# Editing a minibinder against a death-on-curing family toxin

Our target is the type II toxin-antitoxin system death-on-curing family toxin from Staphylococcus hominis.

Target sequence: MLYLKDQDIITINILVNKNFDVEANDKVVKVPTALDSVIKNVQQTIGGKLIYSSIEECAAYYLRGLSQGHIFFNGNKRTAFLGMAMFLRLNGKQLNCTNEEAYQFTKQVAENRAMKVKIIASWIKRHCK

Starting minibinder: DKYDALEKESKEIIEEYEKNDDSIDELFKKVKKAVHKKLGKTEVFDEAYELYKKRGEKSKKEAIRAVLILVALIIEFYNFILSILN

A model of the two together, with the target as the first chain:
Amino acid sequence: MLYLKDQDIITINILVNKNFDVEANDKVVKVPTALDSVIKNVQQTIGGKLIYSSIEECAAYYLRGLSQGHIFFNGNKRTAFLGMAMFLRLNGKQLNCTNEEAYQFTKQVAENRAMKVKIIASWIKRHCK
Amino acid sequence: DKYDALEKESKEIIEEYEKNDDSIDELFKKVKKAVHKKLGKTEVFDEAYELYKKRGEKSKKEAIRAVLILVALIIEFYNFILSILN
């Protein structure tokens, strides 16, 4: 499984913010420890077993962690969705949903801190080719 | 579609790179050319390209990862970034 690095997520955020003419901040990452936590915890093990063992569960963890983590000054939701979609493609999956479905679901995840990774992963499974 | 075709072509470029004595710069240039051919020249891809190239990959493994990331990034950027996500 090809995992994302912090540099990949930072690059996504830079491009998203530039594309939407968001004013640049001198620093890109607002909360570096939150970014580091997402990057490490997606590969976290308990008893030598991955907590997130499927492609869809890892993608779900990226979506939740990046959208809720307040990692960047701007574009957290857009960065989270692209990070999740990019991770899926890198690992042989392709999202098949409308932009409106993507917007509404990402908003739901970002605003519902109690949403479980397995629920998000189920949505991803239903919207992959 | 053009995204599947781009992804296929990028993997062929990577396979050739693994077999040959091509430099990291040649790998990056071939991928850039493939992206421009399939999706057109865009500021978004060119900026991502320069950010990854500037990092100065030191190994075949790192270079291959970087181009895989670049291709996936630009495909999903055009698929989903167009209008409605923050």

Every structure and outcome here is predicted by computation, and none is measured.

## I75F + L82S

We begin with the starting sequence as our working design. Binder I75, in helix 4, rests against target R89, while binder L82, in the C-terminal tail, grazes target F20.

The edited design ranks far lower, so we drop it. F75 still meets target R89, but S82 has no stable contact, and binder E7 loses its packing against that arginine. Either edit could be responsible.

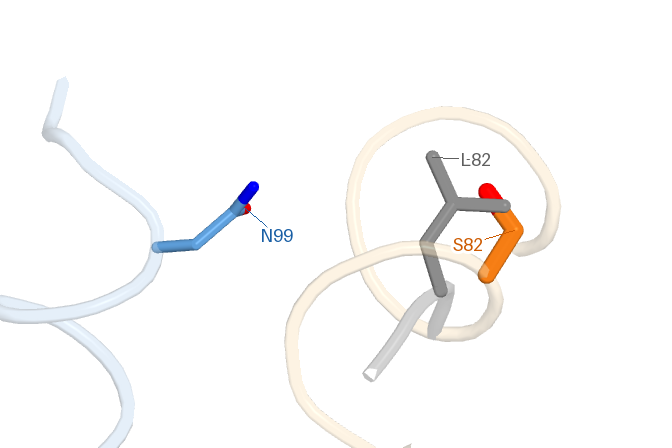
L82S beside target N99, with the old side chain gray, the new one orange and target residues blue. These views use one predicted model apiece and draw its polar contacts as dashes; a bond that most other predictions lack is treated as absent in the text.

## A72E + I81L + L85I

Binder A72 lies against target R89 and L90. In the tail, I81 touches target F20 and L82, and L85 touches target R78, F81 and Y103.

This combination is predicted to be strongly deleterious. E72 gains a salt bridge to target R89, but L81 disengages and I85 keeps only target R78. Lost hydrophobic packing may outweigh the new charge pair.

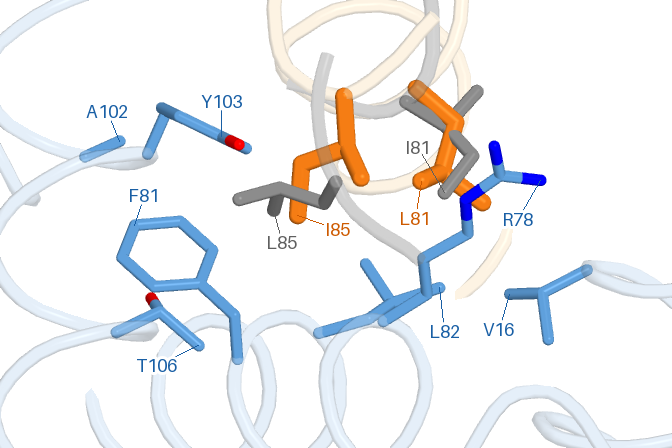
L85I and I81L near target R78, F81, L82 and Y103.

## R65T + L68V + L73Y

Along helix 4, R65 pairs with target D8 and hydrogen-bonds to the target's Y3 backbone. L68 skims target L2 and L90, and L73 sits on target L15 and M86.

The result ranks far lower. Y73 adds target L82 and a hydrogen bond to N19, and V68 meets target L90, but T65 gives up the arginine's polar contacts. That loss, or strain from accommodating tyrosine's hydroxyl, could be the cost.

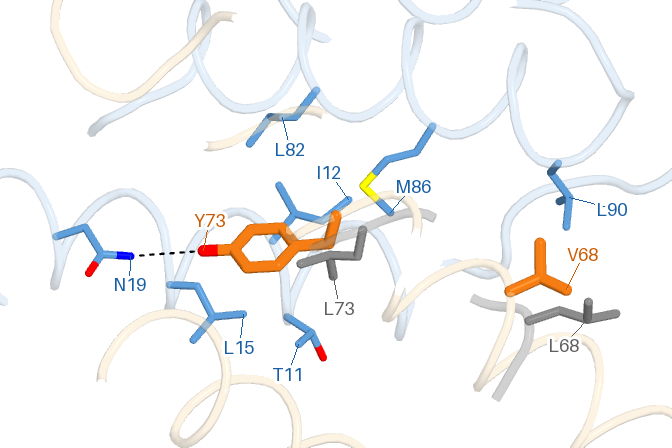
L73Y and L68V among target L15, N19, M86 and L90.

## R65Y + I84M + N86H

Besides its polar contacts, binder R65 sits near a like charge, target K5. I84 touches target N99 and Y103, and N86 brushes target K77 and R78.

The prediction is neutral, so the working design stays. Y65 hydrogen-bonds to target Y3 and D8, M84 keeps only target Y103, and H86 has no lasting partner. Tyrosine apparently covers much of arginine's role without the charge.

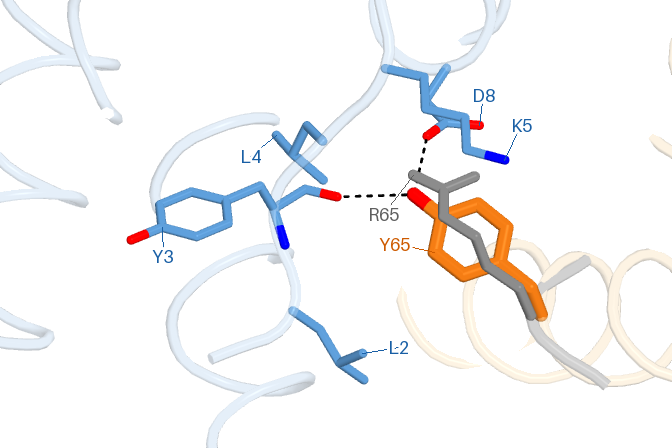
R65Y with target Y3, K5 and D8.

## L51R + R65A + L68A

Binder L51, in helix 3, lightly touches target T11. R65 engages target Y3, K5 and D8, and L68 just reaches target L2 and L90.

The ranking hardly moves. A65 lets go of the target, while R51 lies along target T11 and I14 and hydrogen-bonds to N25. Either the contacts at position 65 are dispensable, or the new arginine compensates.

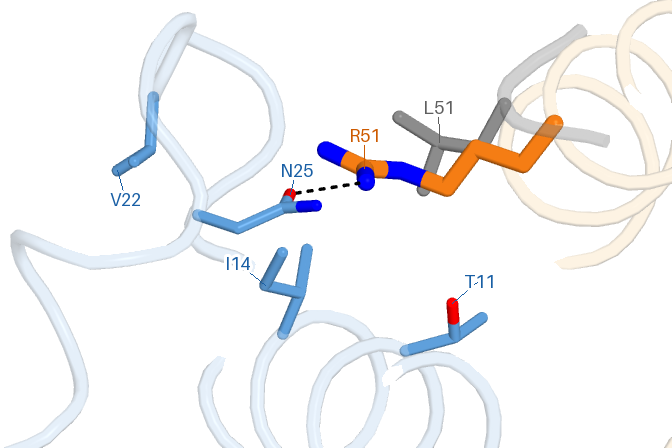
L51R with target T11, I14 and N25.

## E43S + F77M + F80L

Binder E43 has no stable partner. F77 touches target L15, V16, N19 and L82, and F80 nestles against target F81, L95 and C97.

This design ranks lower. M77 keeps the same neighbours and S43 remains free, but L80 trades target L95 and C97 for target L82. The missing ring at 80 is a plausible cause, though it is not tested alone.

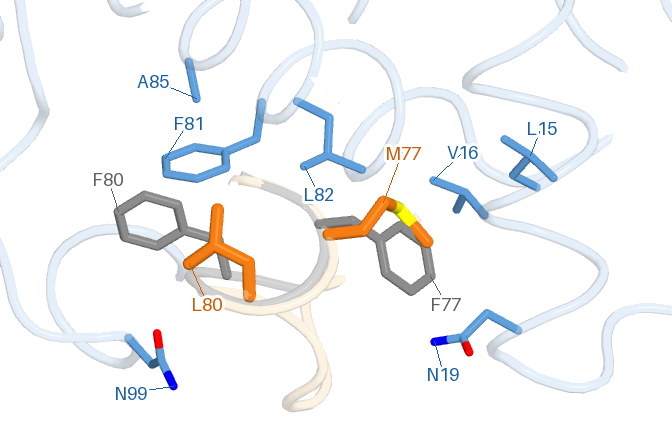
F77M and F80L facing target L15, N19, F81 and L82.

## V44W + E76V

Binder V44 touches target L15. E76 lies across target A85, M86 and R89, forming a salt bridge with the arginine.

Together, the edits are predicted to be neutral. W44 moves to target N19, and V76 meets target L82, A85 and M86. Binder D4 now pairs with target R89, which may replace the lost bridge.

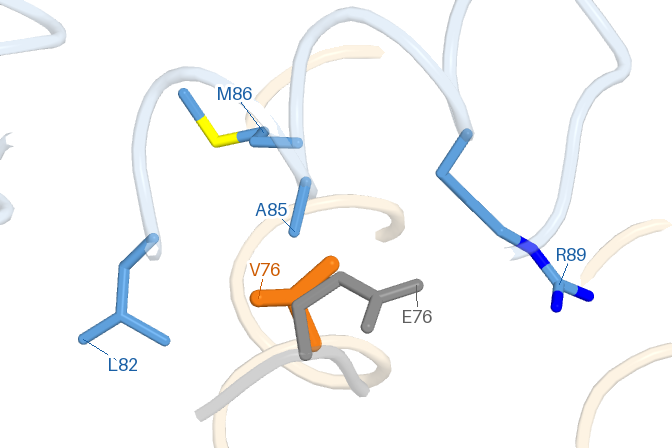
E76V amid target L82, A85, M86 and R89.

## F77Y + I84L

Binder F77 spans target L15, V16, N19 and L82, while I84 leans on target N99 and Y103.

We see essentially no change in rank. Y77 keeps only target L15 and V16, and L84 loses its hold. Binder E43 and E47 pick up target F20, perhaps offsetting those losses.

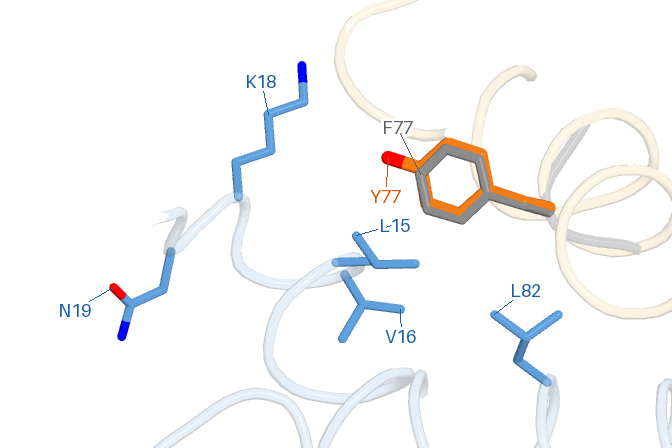
F77Y near target L15, V16, N19 and L82.

## E47D + L73V + E76Y

Binder E47 touches target L15 and pairs with K18. L73 covers target L15 and M86, and E76 bridges to target R89.

Here the design ranks far lower. D47 shifts to target F20, V73 scarcely reaches its neighbours, and Y76 keeps its packing without the charge. Thinner packing at 73 and the missing salt bridges probably add up.

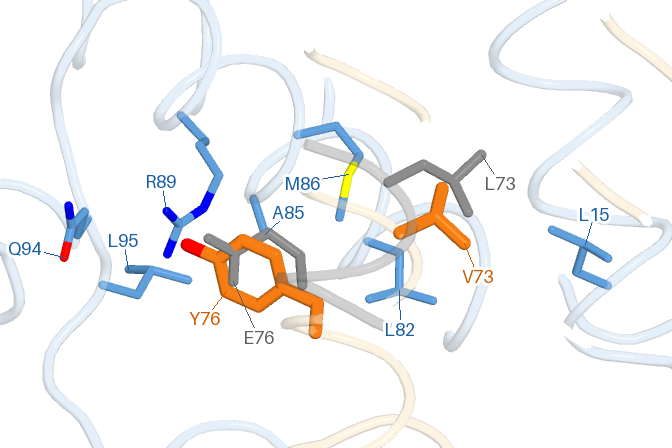
E76Y and L73V with target L15, A85, M86 and R89.

## V44L + R55V + L85F

Binder V44 meets target L15, R55 meets target Q7, and L85 lies against target R78, F81 and Y103.

The set comes out neutral, and we still carry the starting sequence forward. F85 extends to target A102 and T106, L44 adds target N19, and V55 loses contact. There seems to be room for a ring at 85, without any clear net gain.

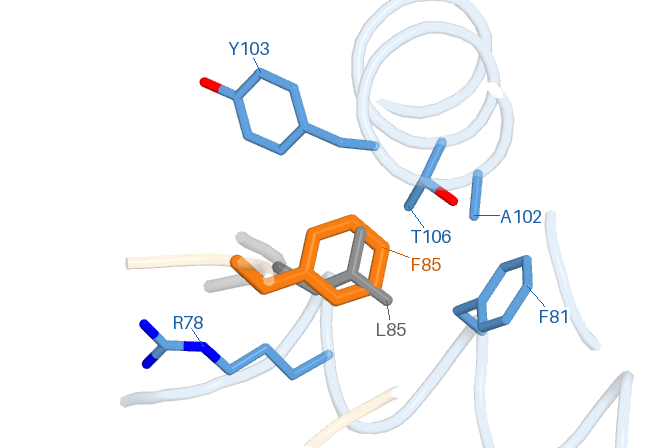
L85F among target R78, F81, A102, Y103 and T106.

## A72G + L73K + L85E

All three binder residues are nonpolar: A72 by target R89 and L90, L73 by target L15 and M86, and L85 by target R78, F81 and Y103.

The prediction is strongly deleterious. The binder cannot be placed reliably, so we have no new contacts to read. Charges are probably costly on these hydrophobic patches, and glycine may loosen helix 4.

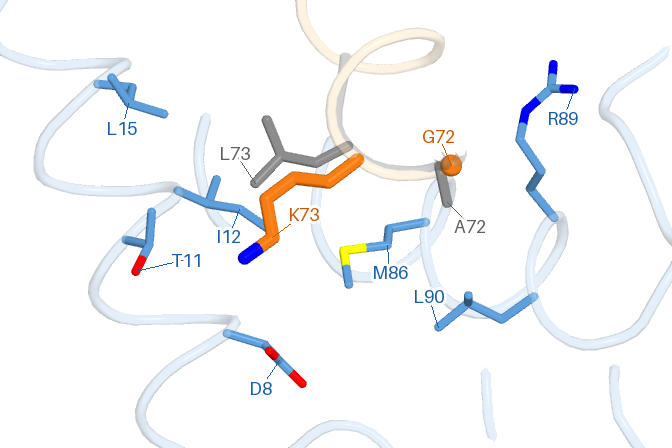
L73K and A72G with target L15, M86, R89 and L90.

## R55Q + L73H + E76S

Binder R55 touches target Q7, L73 rests on target L15 and M86, and E76 pairs with target R89.

This one ranks about level with the working design. Q55 keeps its partner, H73 adds target T11 and I12, and S76 hydrogen-bonds to the target's M86 backbone. Histidine's flat, usually uncharged ring may stand in for leucine, and binder D4 again takes over the salt bridge.

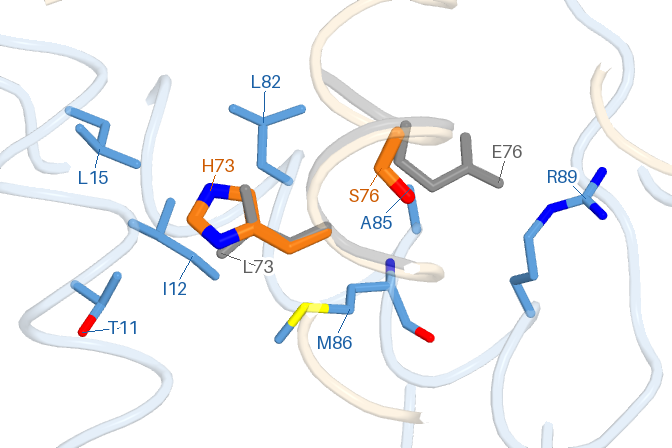
L73H and E76S beside target T11, I12, L15 and M86.

## L73F + N79K

Binder L73 sits against target L15 and M86, while N79 only skims target R89 and N99.

The pair ranks higher and becomes part of the working design. F73 keeps the same partners, binder L51 gains target L15, and binder A72 gains target M86. K79 approaches the like charge of target R89, which offers no obvious benefit. Fuller packing around phenylalanine is a plausible reason, but the edits are not separated.

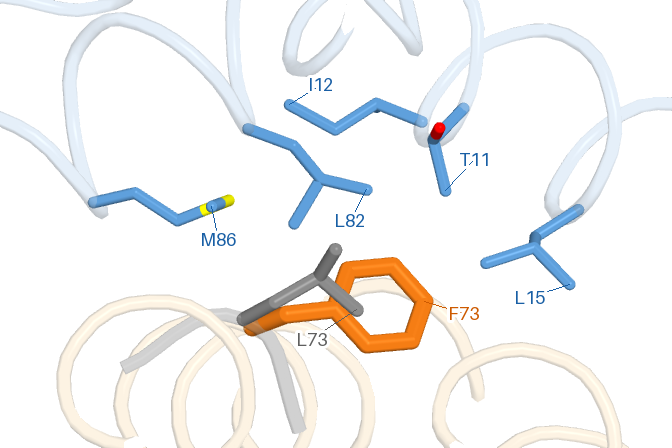
L73F surrounded by target I12, L15, L82 and M86.

## E7W + R55V + I81K

In the new working design, E7 in helix 1 pairs with target R89. R55 hydrogen-bonds to target Q7 and T11 and bridges to D8. I81 touches target F20 and L82.

These edits are predicted to be beneficial, and we carry all three forward. W7 lies on target R89 and L90, V55 disengages, and K81 contacts target N99, including a backbone hydrogen bond. Binder D4 gains salt bridges to target R89 and K129. Tryptophan may supply a broad packing surface while aspartate handles the charge, though no single edit can take the credit.

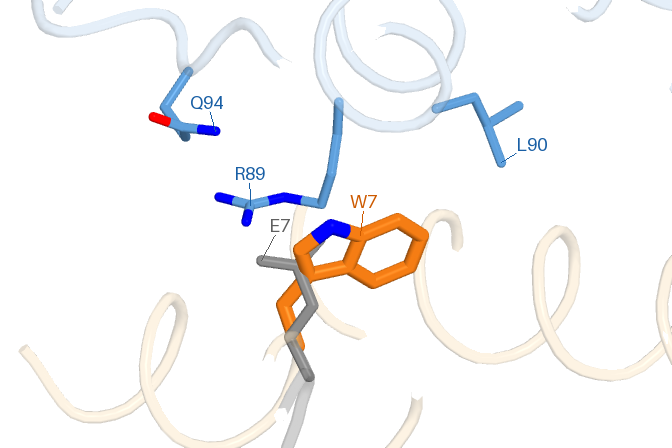
E7W next to target R89, L90 and Q94.

## D1V + V44R + I75T

Binder D1 pairs with target K129, V44 now just brushes target L15 and N19, and I75 touches target R89.

Against the working design, this ranks far lower. V1 loses its bridge, while T75 keeps its neighbour. R44 hydrogen-bonds to the target's L15 backbone but sits close to target K18, which loses its bridge to binder E47. Poorer charge matching is a likely contributor.

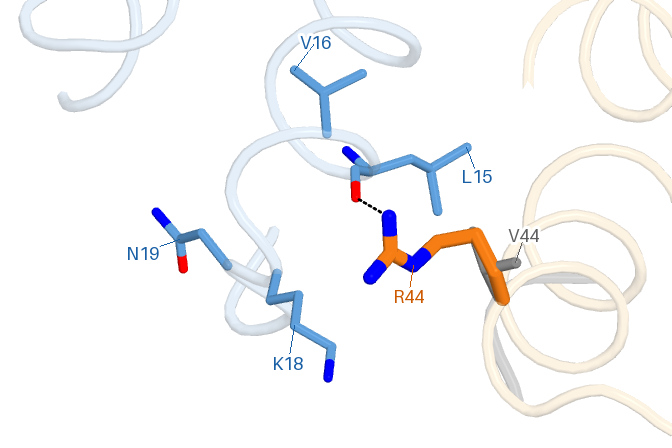
V44R alongside target L15, K18 and N19.

## E62R + E76D

Binder E62 grazes target K5. E76 lies on target A85 and M86 and pairs with R89.

The edits are predicted to be deleterious. R62 finds no partner, and D76 keeps the bridge but loses target M86. Binder D4 also parts from target R89. Both contacts are present in the neutral designs with valine or serine at 76, so their loss may matter more than side-chain length.

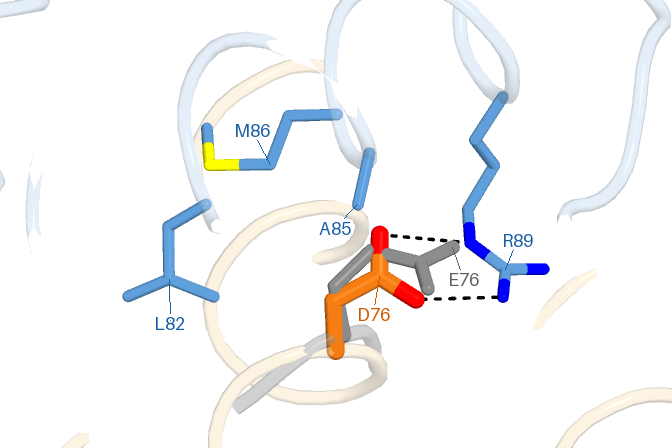
E76D with target A85, M86 and R89.

## A72I + F77V + S83I

Binder A72 now touches target M86 and L90, and F77 touches target N19. S83 meets target F20 and makes a backbone hydrogen bond to R78.

The design ranks lower. I72 adds target R89, V77 shifts to target L82, and I83 moves to target F81, Y103 and T106. Binder D4 loses target R89, and binder W7 loses target L90. Bulk at 72 may displace helix 1, and the rearranged tail may also cost something.

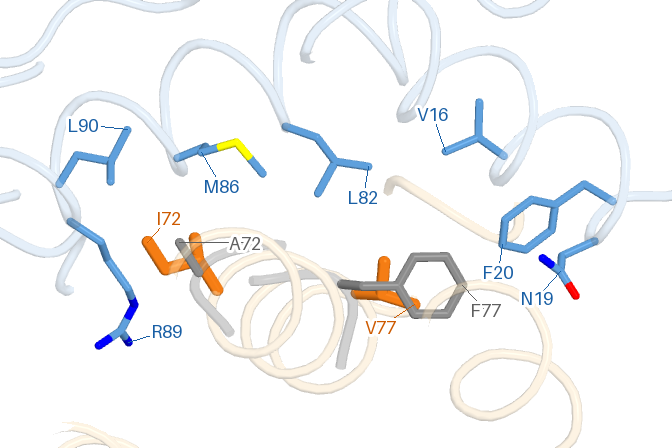
A72I and F77V near target N19, L82, M86, R89 and L90.

## Y52H + R65H + F73L

Binder Y52 rests on target T11, R65 engages target Y3, K5 and D8, and F73 now covers target I12, L15, L82 and M86.

The prediction is deleterious. H52 makes only glancing contact, H65 hydrogen-bonds to target D8 but loses Y3, and L73 no longer reaches target L82. This fits a preference for phenylalanine at 73, although the histidines could contribute.

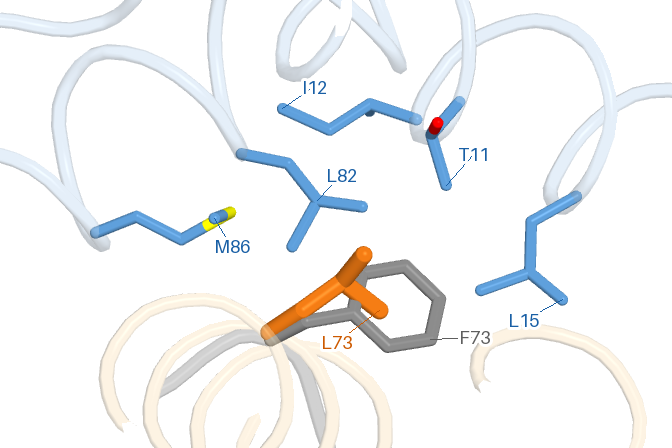
F73L against target I12, L15, L82 and M86.

## D4L + F73T + L85V

Binder D4 bridges to target R89 and K129. F73 lies on target I12, L15, L82 and M86, and L85 on target R78, F81, Y103 and T106.

This design ranks far lower. The salt bridges from position 4 disappear, and all three new side chains merely brush the target. Threonine and valine are probably too short to fill their patches.

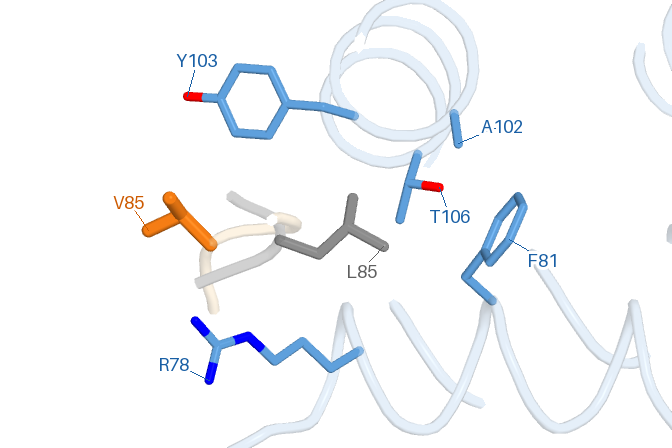
L85V with target R78, F81, Y103 and T106.

## L73F + N79K + E7W + R55V + I81K

The best design overall carries these five edits. It ranks higher than the start, with a confidently predicted interface.

Final sequence: DKYDALWKESKEIIEEYEKNDDSIDELFKKVKKAVHKKLGKTEVFDEAYELYKKVGEKSKKEAIRAVLILVAFIIEFYKFKLSILN

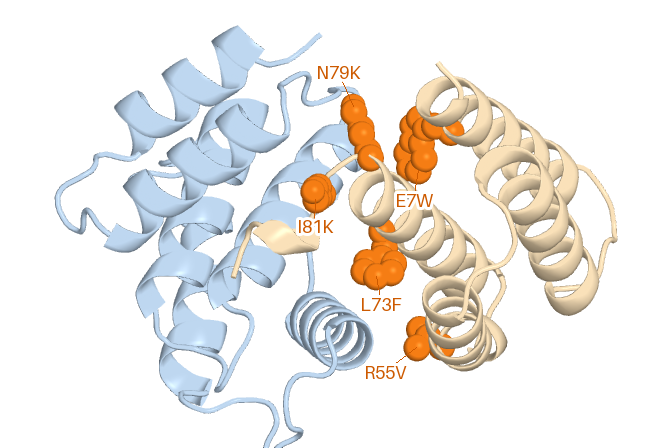
The final complex, with the target pale blue, the binder pale orange and the side chains that differ from the start as orange spheres.

So what does this target want? Because the edits come in groups, the answer is an inference. The predictions favor a large hydrophobic side chain at binder position 73, with phenylalanine covering target I12, L15, L82 and M86. In the tail, they favor F80 against target F81, L95 and C97, and leucine or phenylalanine at 85 against target R78, F81 and Y103.

Around target R89 and L90, they favor binder W7 and a small A72. Acidic binder residues at 1, 4, 47 and 76 complement target K129, R89 and K18, although the charge at 76 appears replaceable when binder D4 steps in. Binder positions 55 and 84 look forgiving, and 65 can accept tyrosine or alanine.

For predicted binding, avoid charged or short, beta-branched side chains at 73, and glutamate, valine or isoleucine at 85. Be wary of tyrosine at 73, extra bulk at 72, and a positive charge beside target K18.